# Designing a nanobody against a RelE/ParE family toxin

The target is a type II toxin-antitoxin system RelE/ParE family toxin from Pseudomonadota.

Target sequence: MATLVISRVASADQADILQDIGQAAGANVAETYQDRFTQLFSILVVQPEIGAPRPELGRAVRLCLVQPYNVYYRFDRARDEVRILRILHGRRDITRGMMTP

Starting nanobody: QVQLQESGGGLVQAGGSLRLSCAASGTTISTYDMGWYRQAPGKEREFVATISPRGVTFYADSVKGRFTISRDNAKNTVYLQMNSLKPEDTAVYYCAVFIVGKRASLYWGQGTQVTVSS

In silico complex, binder last:
Amino acid sequence: MATLVISRVASADQADILQDIGQAAGANVAETYQDRFTQLFSILVVQPEIGAPRPELGRAVRLCLVQPYNVYYRFDRARDEVRILRILHGRRDITRGMMTP
Amino acid sequence: QVQLQESGGGLVQAGGSLRLSCAASGTTISTYDMGWYRQAPGKEREFVATISPRGVTFYADSVKGRFTISRDNAKNTVYLQMNSLKPEDTAVYYCAVFIVGKRASLYWGQGTQVTVSS
Repeated sequence: MATLVISRVASADQADILQDIGQAAGANVAETYQDRFTQLFSILVVQPEIGAPRPELGRAVRLCLVQPYNVYYRFDRARDEVRILRILHGRRDITRGMMTP
Repeated sequence: QVQLQESGGGLVQAGGSLRLSCAASGTTISTYDMGWYRQAPGKEREFVATISPRGVTFYADSVKGRFTISRDNAKNTVYLQMNSLKPEDTAVYYCAVFIVGKRASLYWGQGTQVTVSS
């Protein structure tokens, strides 16, 4: 079983998203999204390779969805570690440099 | 310090139902995400269902519509109602708590065997 670390940048991504949702749709909706992110993380600890590979964004980078948000992570098999790299809106243009936490 | 004890497993015919229980001690689970996972012989442990502190649920595609996760925070217990069971549901079922700290991880119960005969 892997352990999971949320990068400092991904933590900030999540906080900004939840604040924006809270302003636009209310605290209950923001809390539901927080729950959905946390549930995805708990699944990735057990099945870290379910995300779609995105090698063009960096070594071992994978993508899972919490619509409309893209959750980018890396699985390091040698360390048995999932690292959440970024949480970004799906319409955003993505570059390799955005995956260096 | 957290301890999870699953119960309710057993042998059941295909099409039948079972209800699993997961009693927690050593911590109050009301603020944690809880989940059920399963492991068949020779296979990796896989996600079955999760429930958030607020009651938001999520299910593996293979069990959607057949399994229901629920929680009773007053009893410090999580349940998995399993209906329309199939032989491919045969596995050891594990309850787990997802604890977020500096490093997040799952903490596991000992498991309960579910065997579905054809």

Every structure and every effect on binding described here is a computed prediction, not a measurement.

## The CDR2 and CDR3 contact patches

The first design puts valine in place of the binder's Phe58 and phenylalanine in place of its Leu106, numbering sequentially along each chain. Phe58, in CDR2, rests on target Ile43, and Leu106, in CDR3, on target Val45. The variant is predicted to associate about as readily as the starting nanobody, which is kept. Phe106 reaches target Met1, Ser42, Val45 and Val46, and Val58 meets target Gln39. Losses elsewhere may offset this, as binder Arg103 lets go of target Thr3 and Val5.

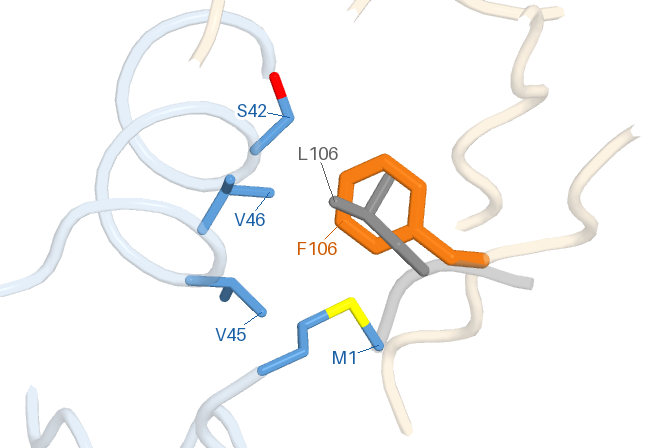
Phenylalanine (orange) in place of Leu106 (gray), with target Met1, Ser42, Val45 and Val46 in blue. Throughout, dashed lines are the polar contacts of just the one model drawn; the text goes by what most predictions agree on, which may be fewer bonds.

The next design has serine in place of both Asp33, a CDR1 residue lying against target Thr38, and Phe58, the partner of target Ile43. This binder is expected to underperform the starting one. The serines only graze the target helix, so lost packing is a likely cause, though the cost cannot be assigned to either alone.

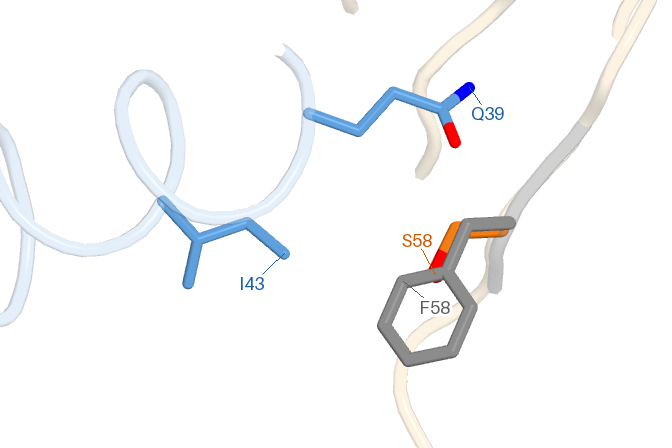
Serine in place of Phe58, near target Gln39 and Ile43.

In CDR3, arginine goes in place of Phe98 and aspartate in place of Ala104. Phe98 covers target Thr38, Phe41 and Ser42, while Ala104 sits against target Leu4 and shares a backbone hydrogen bond with it. Predicted affinity stands below that of the start. The binder shifts, and although Arg98 hydrogen-bonds to target Ser42 and the Thr38 backbone, Asp104 leaves Leu4 and binder Arg103 loses target Thr3, Val5 and Glu81. The new polar bonds apparently cannot replace the ring and the hold on the target's strands.

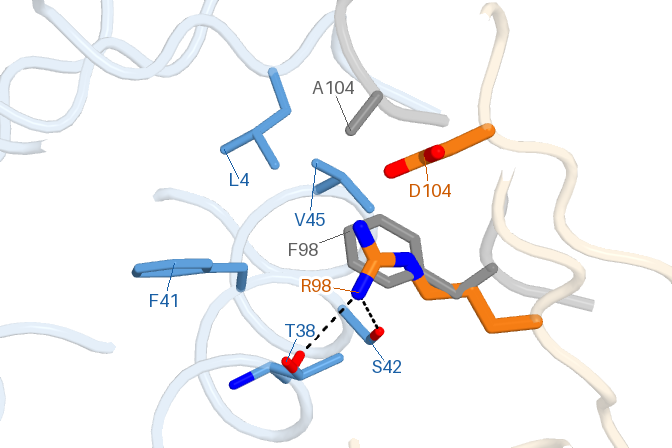
Arginine in place of Phe98 and aspartate in place of Ala104, with target Leu4, Thr38, Phe41 and Ser42.

Another design has glutamate in place of Thr50, which hydrogen-bonds from CDR2 to target Gln39, and valine in place of Ala104, beside target Leu4. It is predicted to associate far less readily than the start. No reliable bound arrangement emerges, so there are no contacts to explain the loss or show which substitution is responsible.

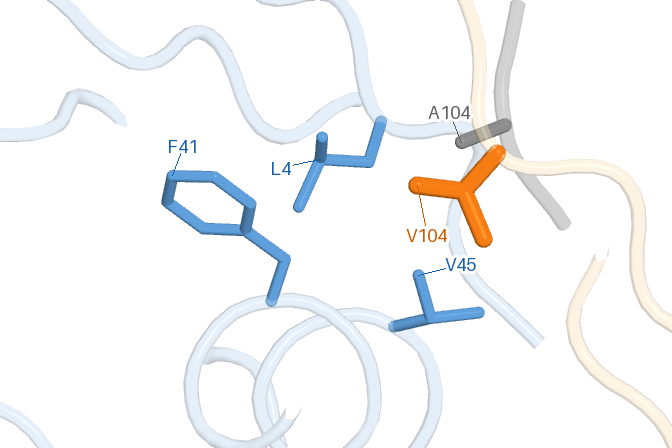
Valine in place of Ala104, with target Leu4, Phe41 and Val45.

## CDR3 beside the target's first strand

Arginine now goes in place of Ser105, a CDR3 residue that only brushes target Ala2 and Thr3. This binder is predicted to outbind the start and becomes the best design so far. Arg105 lies against Thr3, which suggests that a longer side chain reaches the strand better. No salt bridge appears, so a specific charge pairing does not explain the gain.

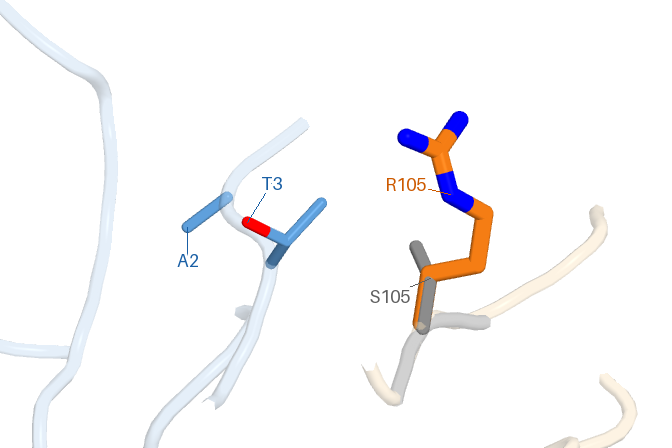
Arginine in place of Ser105, beside target Ala2 and Thr3.

With Arg105 carried forward, valine goes in place of Leu106, which leans on target Val45. Computed affinity falls far below that of the best design so far, and Leu106 stays. The complex cannot be modelled with confidence. Valine is shorter than leucine and branches closer to the backbone, so it may fail to reach a nonpolar patch that both leucine and phenylalanine can touch.

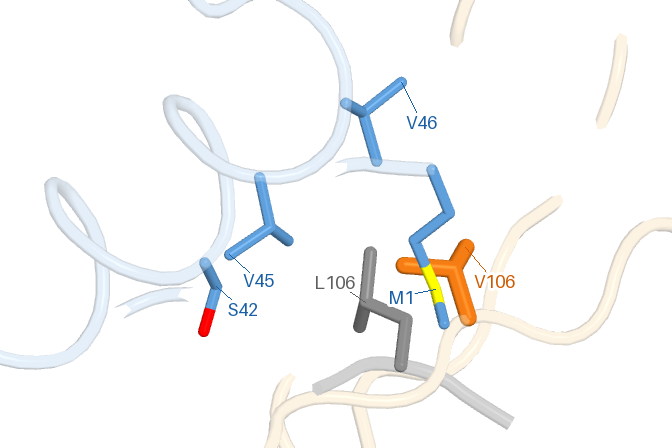
Valine in place of Leu106, with target Met1, Ser42, Val45 and Val46.

Next come leucine in place of Phe58, which contacts target Ile43, and serine in place of Ala104, which pairs with target Leu4. The variant is predicted to associate more readily than the best design so far, and both substitutions are carried forward. Leu58 settles against target Gln39, while Ser104 keeps the backbone bond and packing with Leu4. Serine seems small enough to preserve the strand pairing, but the contacts do not reveal which substitution supplies the gain.

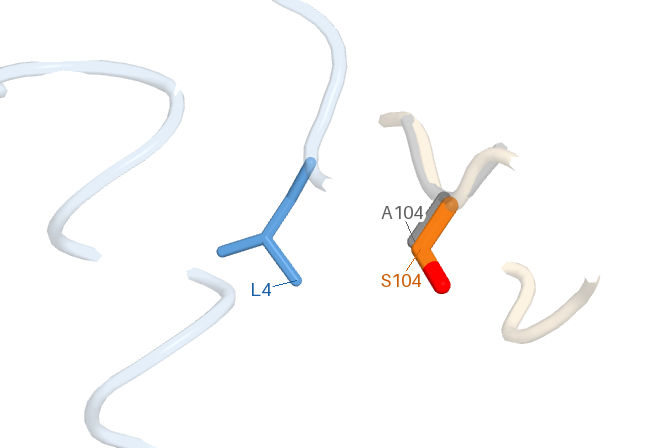
Serine in place of Ala104, beside target Leu4.

## Charged positions around the helix and strand

This design places serine in place of Arg54 and asparagine in place of Arg105. Arg54, in CDR2, contacts target Glu31 and forms a salt bridge with target Asp35, while Arg105 now only skims target Ala2 and Thr3. The binder is expected to underperform the best design so far, so both arginines stay. Ser54 hydrogen-bonds to Asp35 but gives up the salt bridge and Glu31. A long, positive side chain probably suits this acidic patch, although the change at 105 may also contribute.

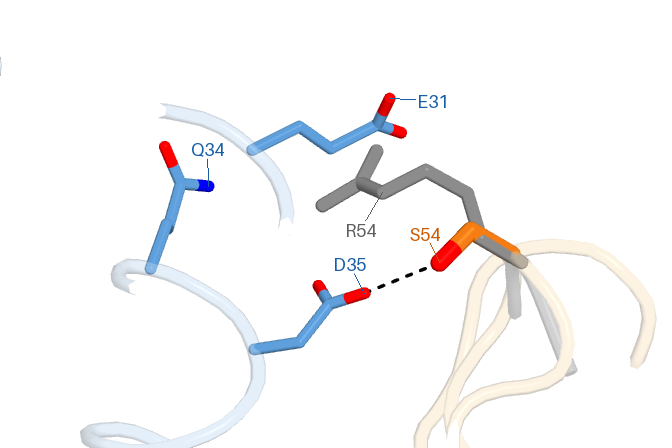
Serine in place of Arg54, with target Glu31, Gln34 and Asp35.

Arginine in place of Phe98 returns, now with aspartate in place of Ser104. The outgoing ring covers target Thr38, Phe41 and Ser42, and the serine pairs with target Leu4. Modelled affinity stands far below that of the best design so far. Arg98 retains only Ser42, Asp104 loses Leu4, and binder Arg103 parts from target Thr3 and Val5. Loosening the helix and strand contacts together is the likely reason.

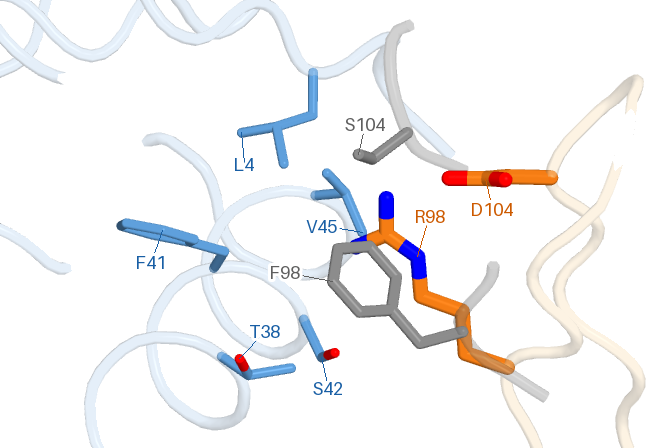
Arginine in place of Phe98 and aspartate in place of Ser104, with target Leu4, Thr38, Phe41 and Ser42.

Glutamate in place of Lys102 reverses the charge of a CDR3 residue that scarcely reaches target Leu4 and Val5. The variant is predicted to associate about as readily as the best design so far and is not adopted. Glu102 is just as loosely engaged, which probably explains why its charge matters little.

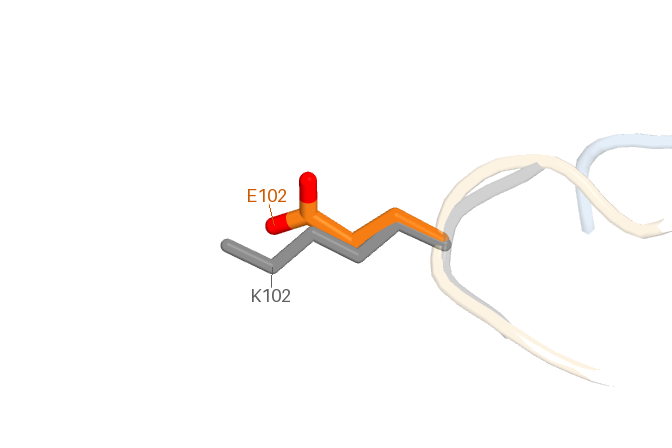
Glutamate in place of Lys102, with no target residue close enough to be drawn.

## The helix around target Thr38 and Gln39

In CDR1, histidine goes in place of Tyr32, which has no lasting target contact, and valine in place of Asp33, which rests on target Thr38. This binder is predicted to outbind the best design so far and takes over that role. Val33 touches both Thr38 and target Gln39. Binder Tyr37 gains a hydrogen bond to the backbone of target Ser42, and binder Ser52 gains packing on Gln39, though binder Leu58 loses its own. Valine plausibly fits better because burying it does not require stripping water from a charge, but it is never tested apart from His32.

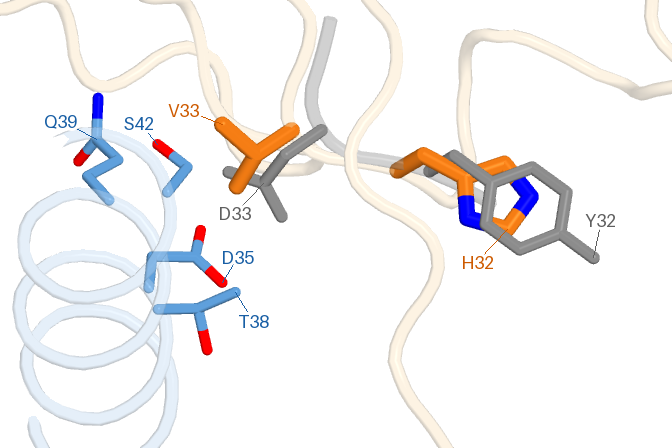
Valine in place of Asp33 and histidine in place of Tyr32, with target Asp35, Thr38, Gln39 and Ser42.

On that background, isoleucine goes in place of Leu58, now only lightly touching target Gln39 and Ile43, and aspartate in place of Lys102, at the fringe of target Leu4 and Val5. Predicted affinity stands about level with that of the best design so far, and neither is kept. Ile58 restores packing on Gln39 while Asp102 remains peripheral, suggesting that this particular contact adds little.

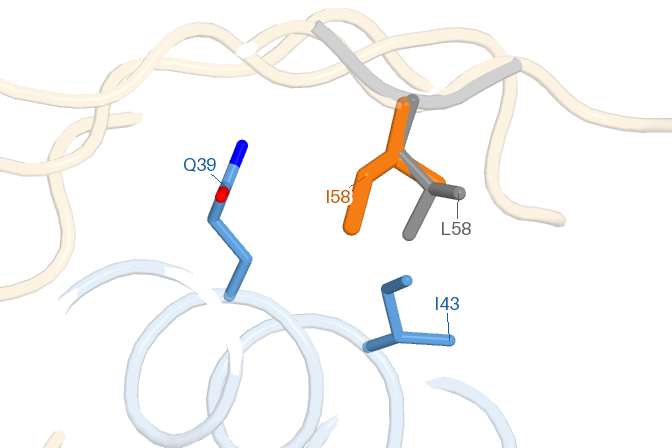
Isoleucine in place of Leu58, near target Gln39 and Ile43.

Another design has leucine in place of Phe98, which now spans target Thr38, Phe41, Ser42 and Val45, and aspartate in place of Ser104, the partner of target Leu4. It is predicted to associate less readily than the best design so far. This time Asp104 keeps the backbone bond and packing with Leu4, whereas Leu98 holds only Ser42. That points to the loss of the broad aromatic ring, without ruling out a cost from the added charge.

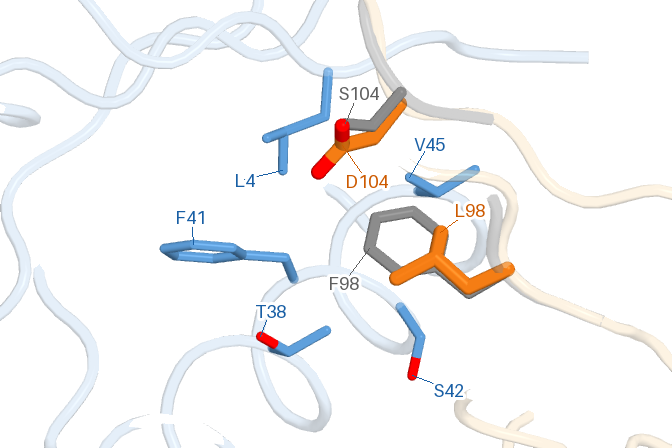
Leucine in place of Phe98 and aspartate in place of Ser104, with target Leu4, Thr38, Phe41, Ser42 and Val45.

Asparagine then goes in place of Val56 and glutamate in place of Ser104. The old residues each combine packing with a backbone hydrogen bond, Val56 to target Gln39 and Ser104 to target Leu4. This binder is expected to underperform the best design so far. Asn56 trades its packing for another hydrogen bond to Gln39. Glu104 still touches Leu4 but loses the backbone bond, and binder Arg103 loses target Thr3, Val5 and Glu81. Disturbed strand pairing is a likely cause, though Asn56 may share in it.

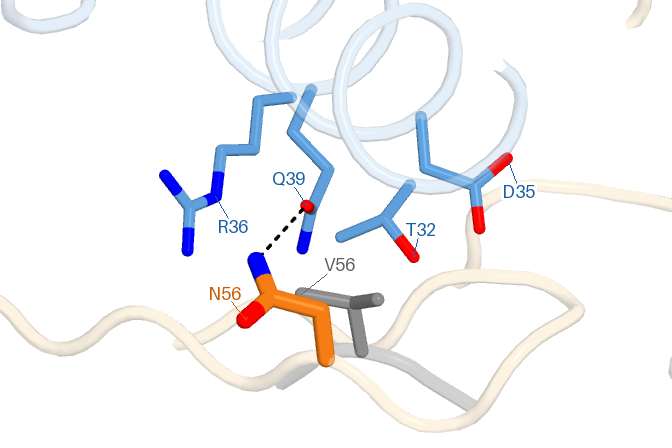
Asparagine in place of Val56, with target Thr32, Asp35, Arg36 and Gln39.

## The CDR3 tip and the CDR2 loop

At the tip of CDR3, asparagine goes in place of Val100, which makes only glancing contact with target Thr38. Computed affinity stands roughly level with that of the best design so far, which is retained. Asn100 is no more engaged than valine, so polarity here seems to matter little.

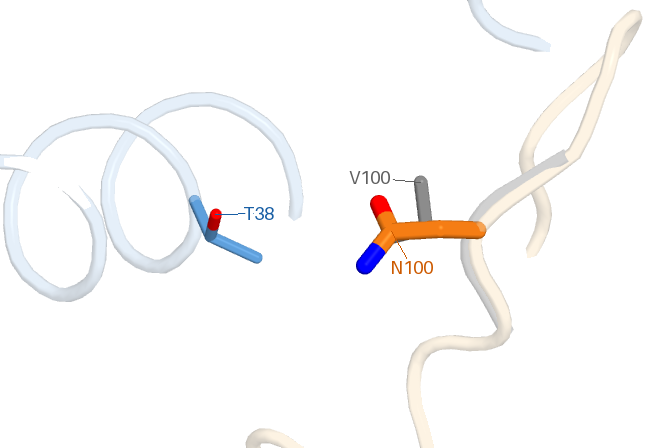
Asparagine in place of Val100, near target Thr38.

A related design puts threonine in place of Val100, at the edge of target Thr38, and serine in place of Gly101, which has no consistent target partner. It is predicted to associate about as readily as the best design so far and is set aside. Neither new residue gains a contact, consistent with a loop tip lying mostly outside the interface.

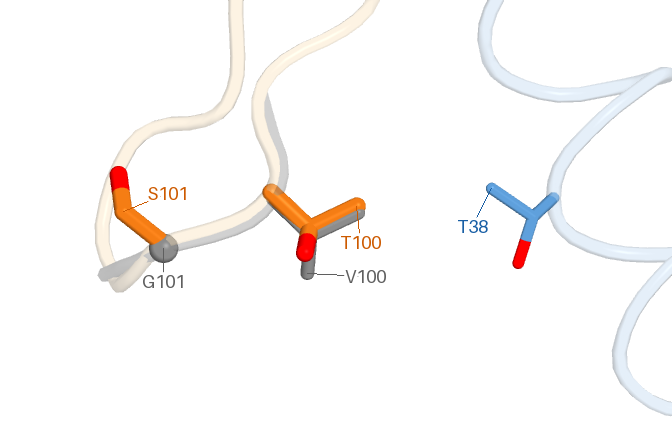
Threonine in place of Val100 and serine in place of Gly101, near target Thr38.

Isoleucine goes in place of both Thr28, a CDR1 residue without a stable target contact, and Val56, which lies against target Gln39. The binder is expected to roughly match the best design so far, and neither substitution is kept. Ile28 stays uninvolved, while Ile56 keeps its packing and backbone bond with Gln39 and also reaches target Thr32. The extra bulk appears to fit without bringing a clear benefit.

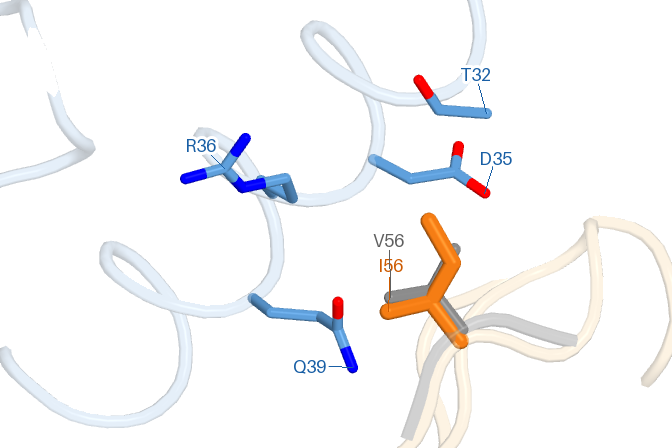
Isoleucine in place of Val56, with target Thr32, Asp35, Arg36 and Gln39.

Threonine goes in place of Ser52, a CDR2 residue that hydrogen-bonds to target Asp35 and nestles against it and Gln39. Predicted affinity stands about level with that of the best design so far, so serine stays. Thr52 makes the same contacts, probably because it keeps the hydroxyl group. Elsewhere, binder Leu58 replaces Val56 in packing against Gln39, and binder Arg103 comes near the like charge of target Arg79.

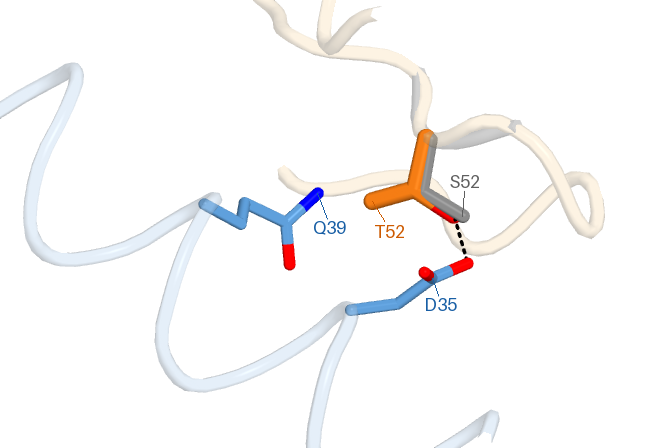
Threonine in place of Ser52, with target Asp35 and Gln39.

## The whole interface

The best design overall has histidine in place of Tyr32, valine in place of Asp33, leucine in place of Phe58, serine in place of Ala104 and arginine in place of Ser105. It is predicted to bind far better than the starting nanobody, and its interface is modelled with confidence.

Final sequence: QVQLQESGGGLVQAGGSLRLSCAASGTTISTHVMGWYRQAPGKEREFVATISPRGVTLYADSVKGRFTISRDNAKNTVYLQMNSLKPEDTAVYYCAVFIVGKRSRLYWGQGTQVTVSS

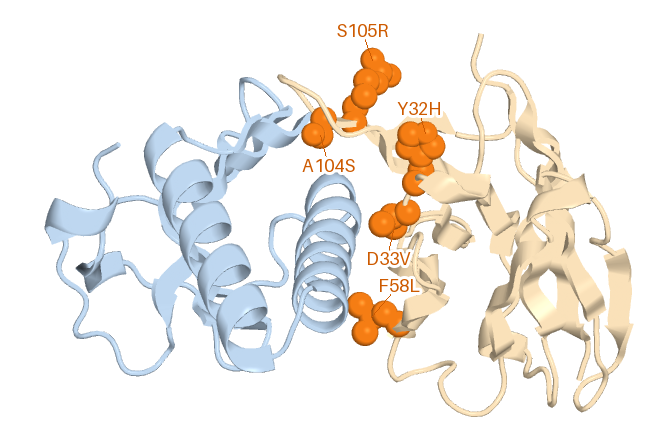
The final complex, with the target in pale blue, the binder in pale orange and the side chains that differ from the start as orange spheres.

Along the target helix, the predictions favor a binder with an aromatic ring at 98 and a nonpolar side chain at least as long as leucine at 106. They favor valine at 33, tested together with His32, against target Thr38 and Gln39. Facing the acidic target residues Glu31 and Asp35, they favor arginine at 54 and a small hydroxyl-bearing residue at 52, while binder Thr50 and the backbone at 56 hydrogen-bond to target Gln39. The binder's framework residues Tyr37, Arg45, Phe47 and Trp108 cover target Met1, Ile43 and Val46, but are never varied.

Along the target strand, the predictions favor a small, uncharged residue at binder position 104 that pairs its backbone with target Leu4. Arginines flank it at 103, which forms a salt bridge with target Glu81, and at 105. Binder positions 28 and 100 to 102 tolerate the substitutions tried, and 58 accepts leucine or isoleucine.

The clearest single substitution to avoid is valine at 106. Predicted binding also falls in every design that removes Phe98 or Arg54, puts an acidic residue at 104, pairs Glu50 with Val104, or shrinks both 33 and 58 to serine, although each of those results comes from paired substitutions.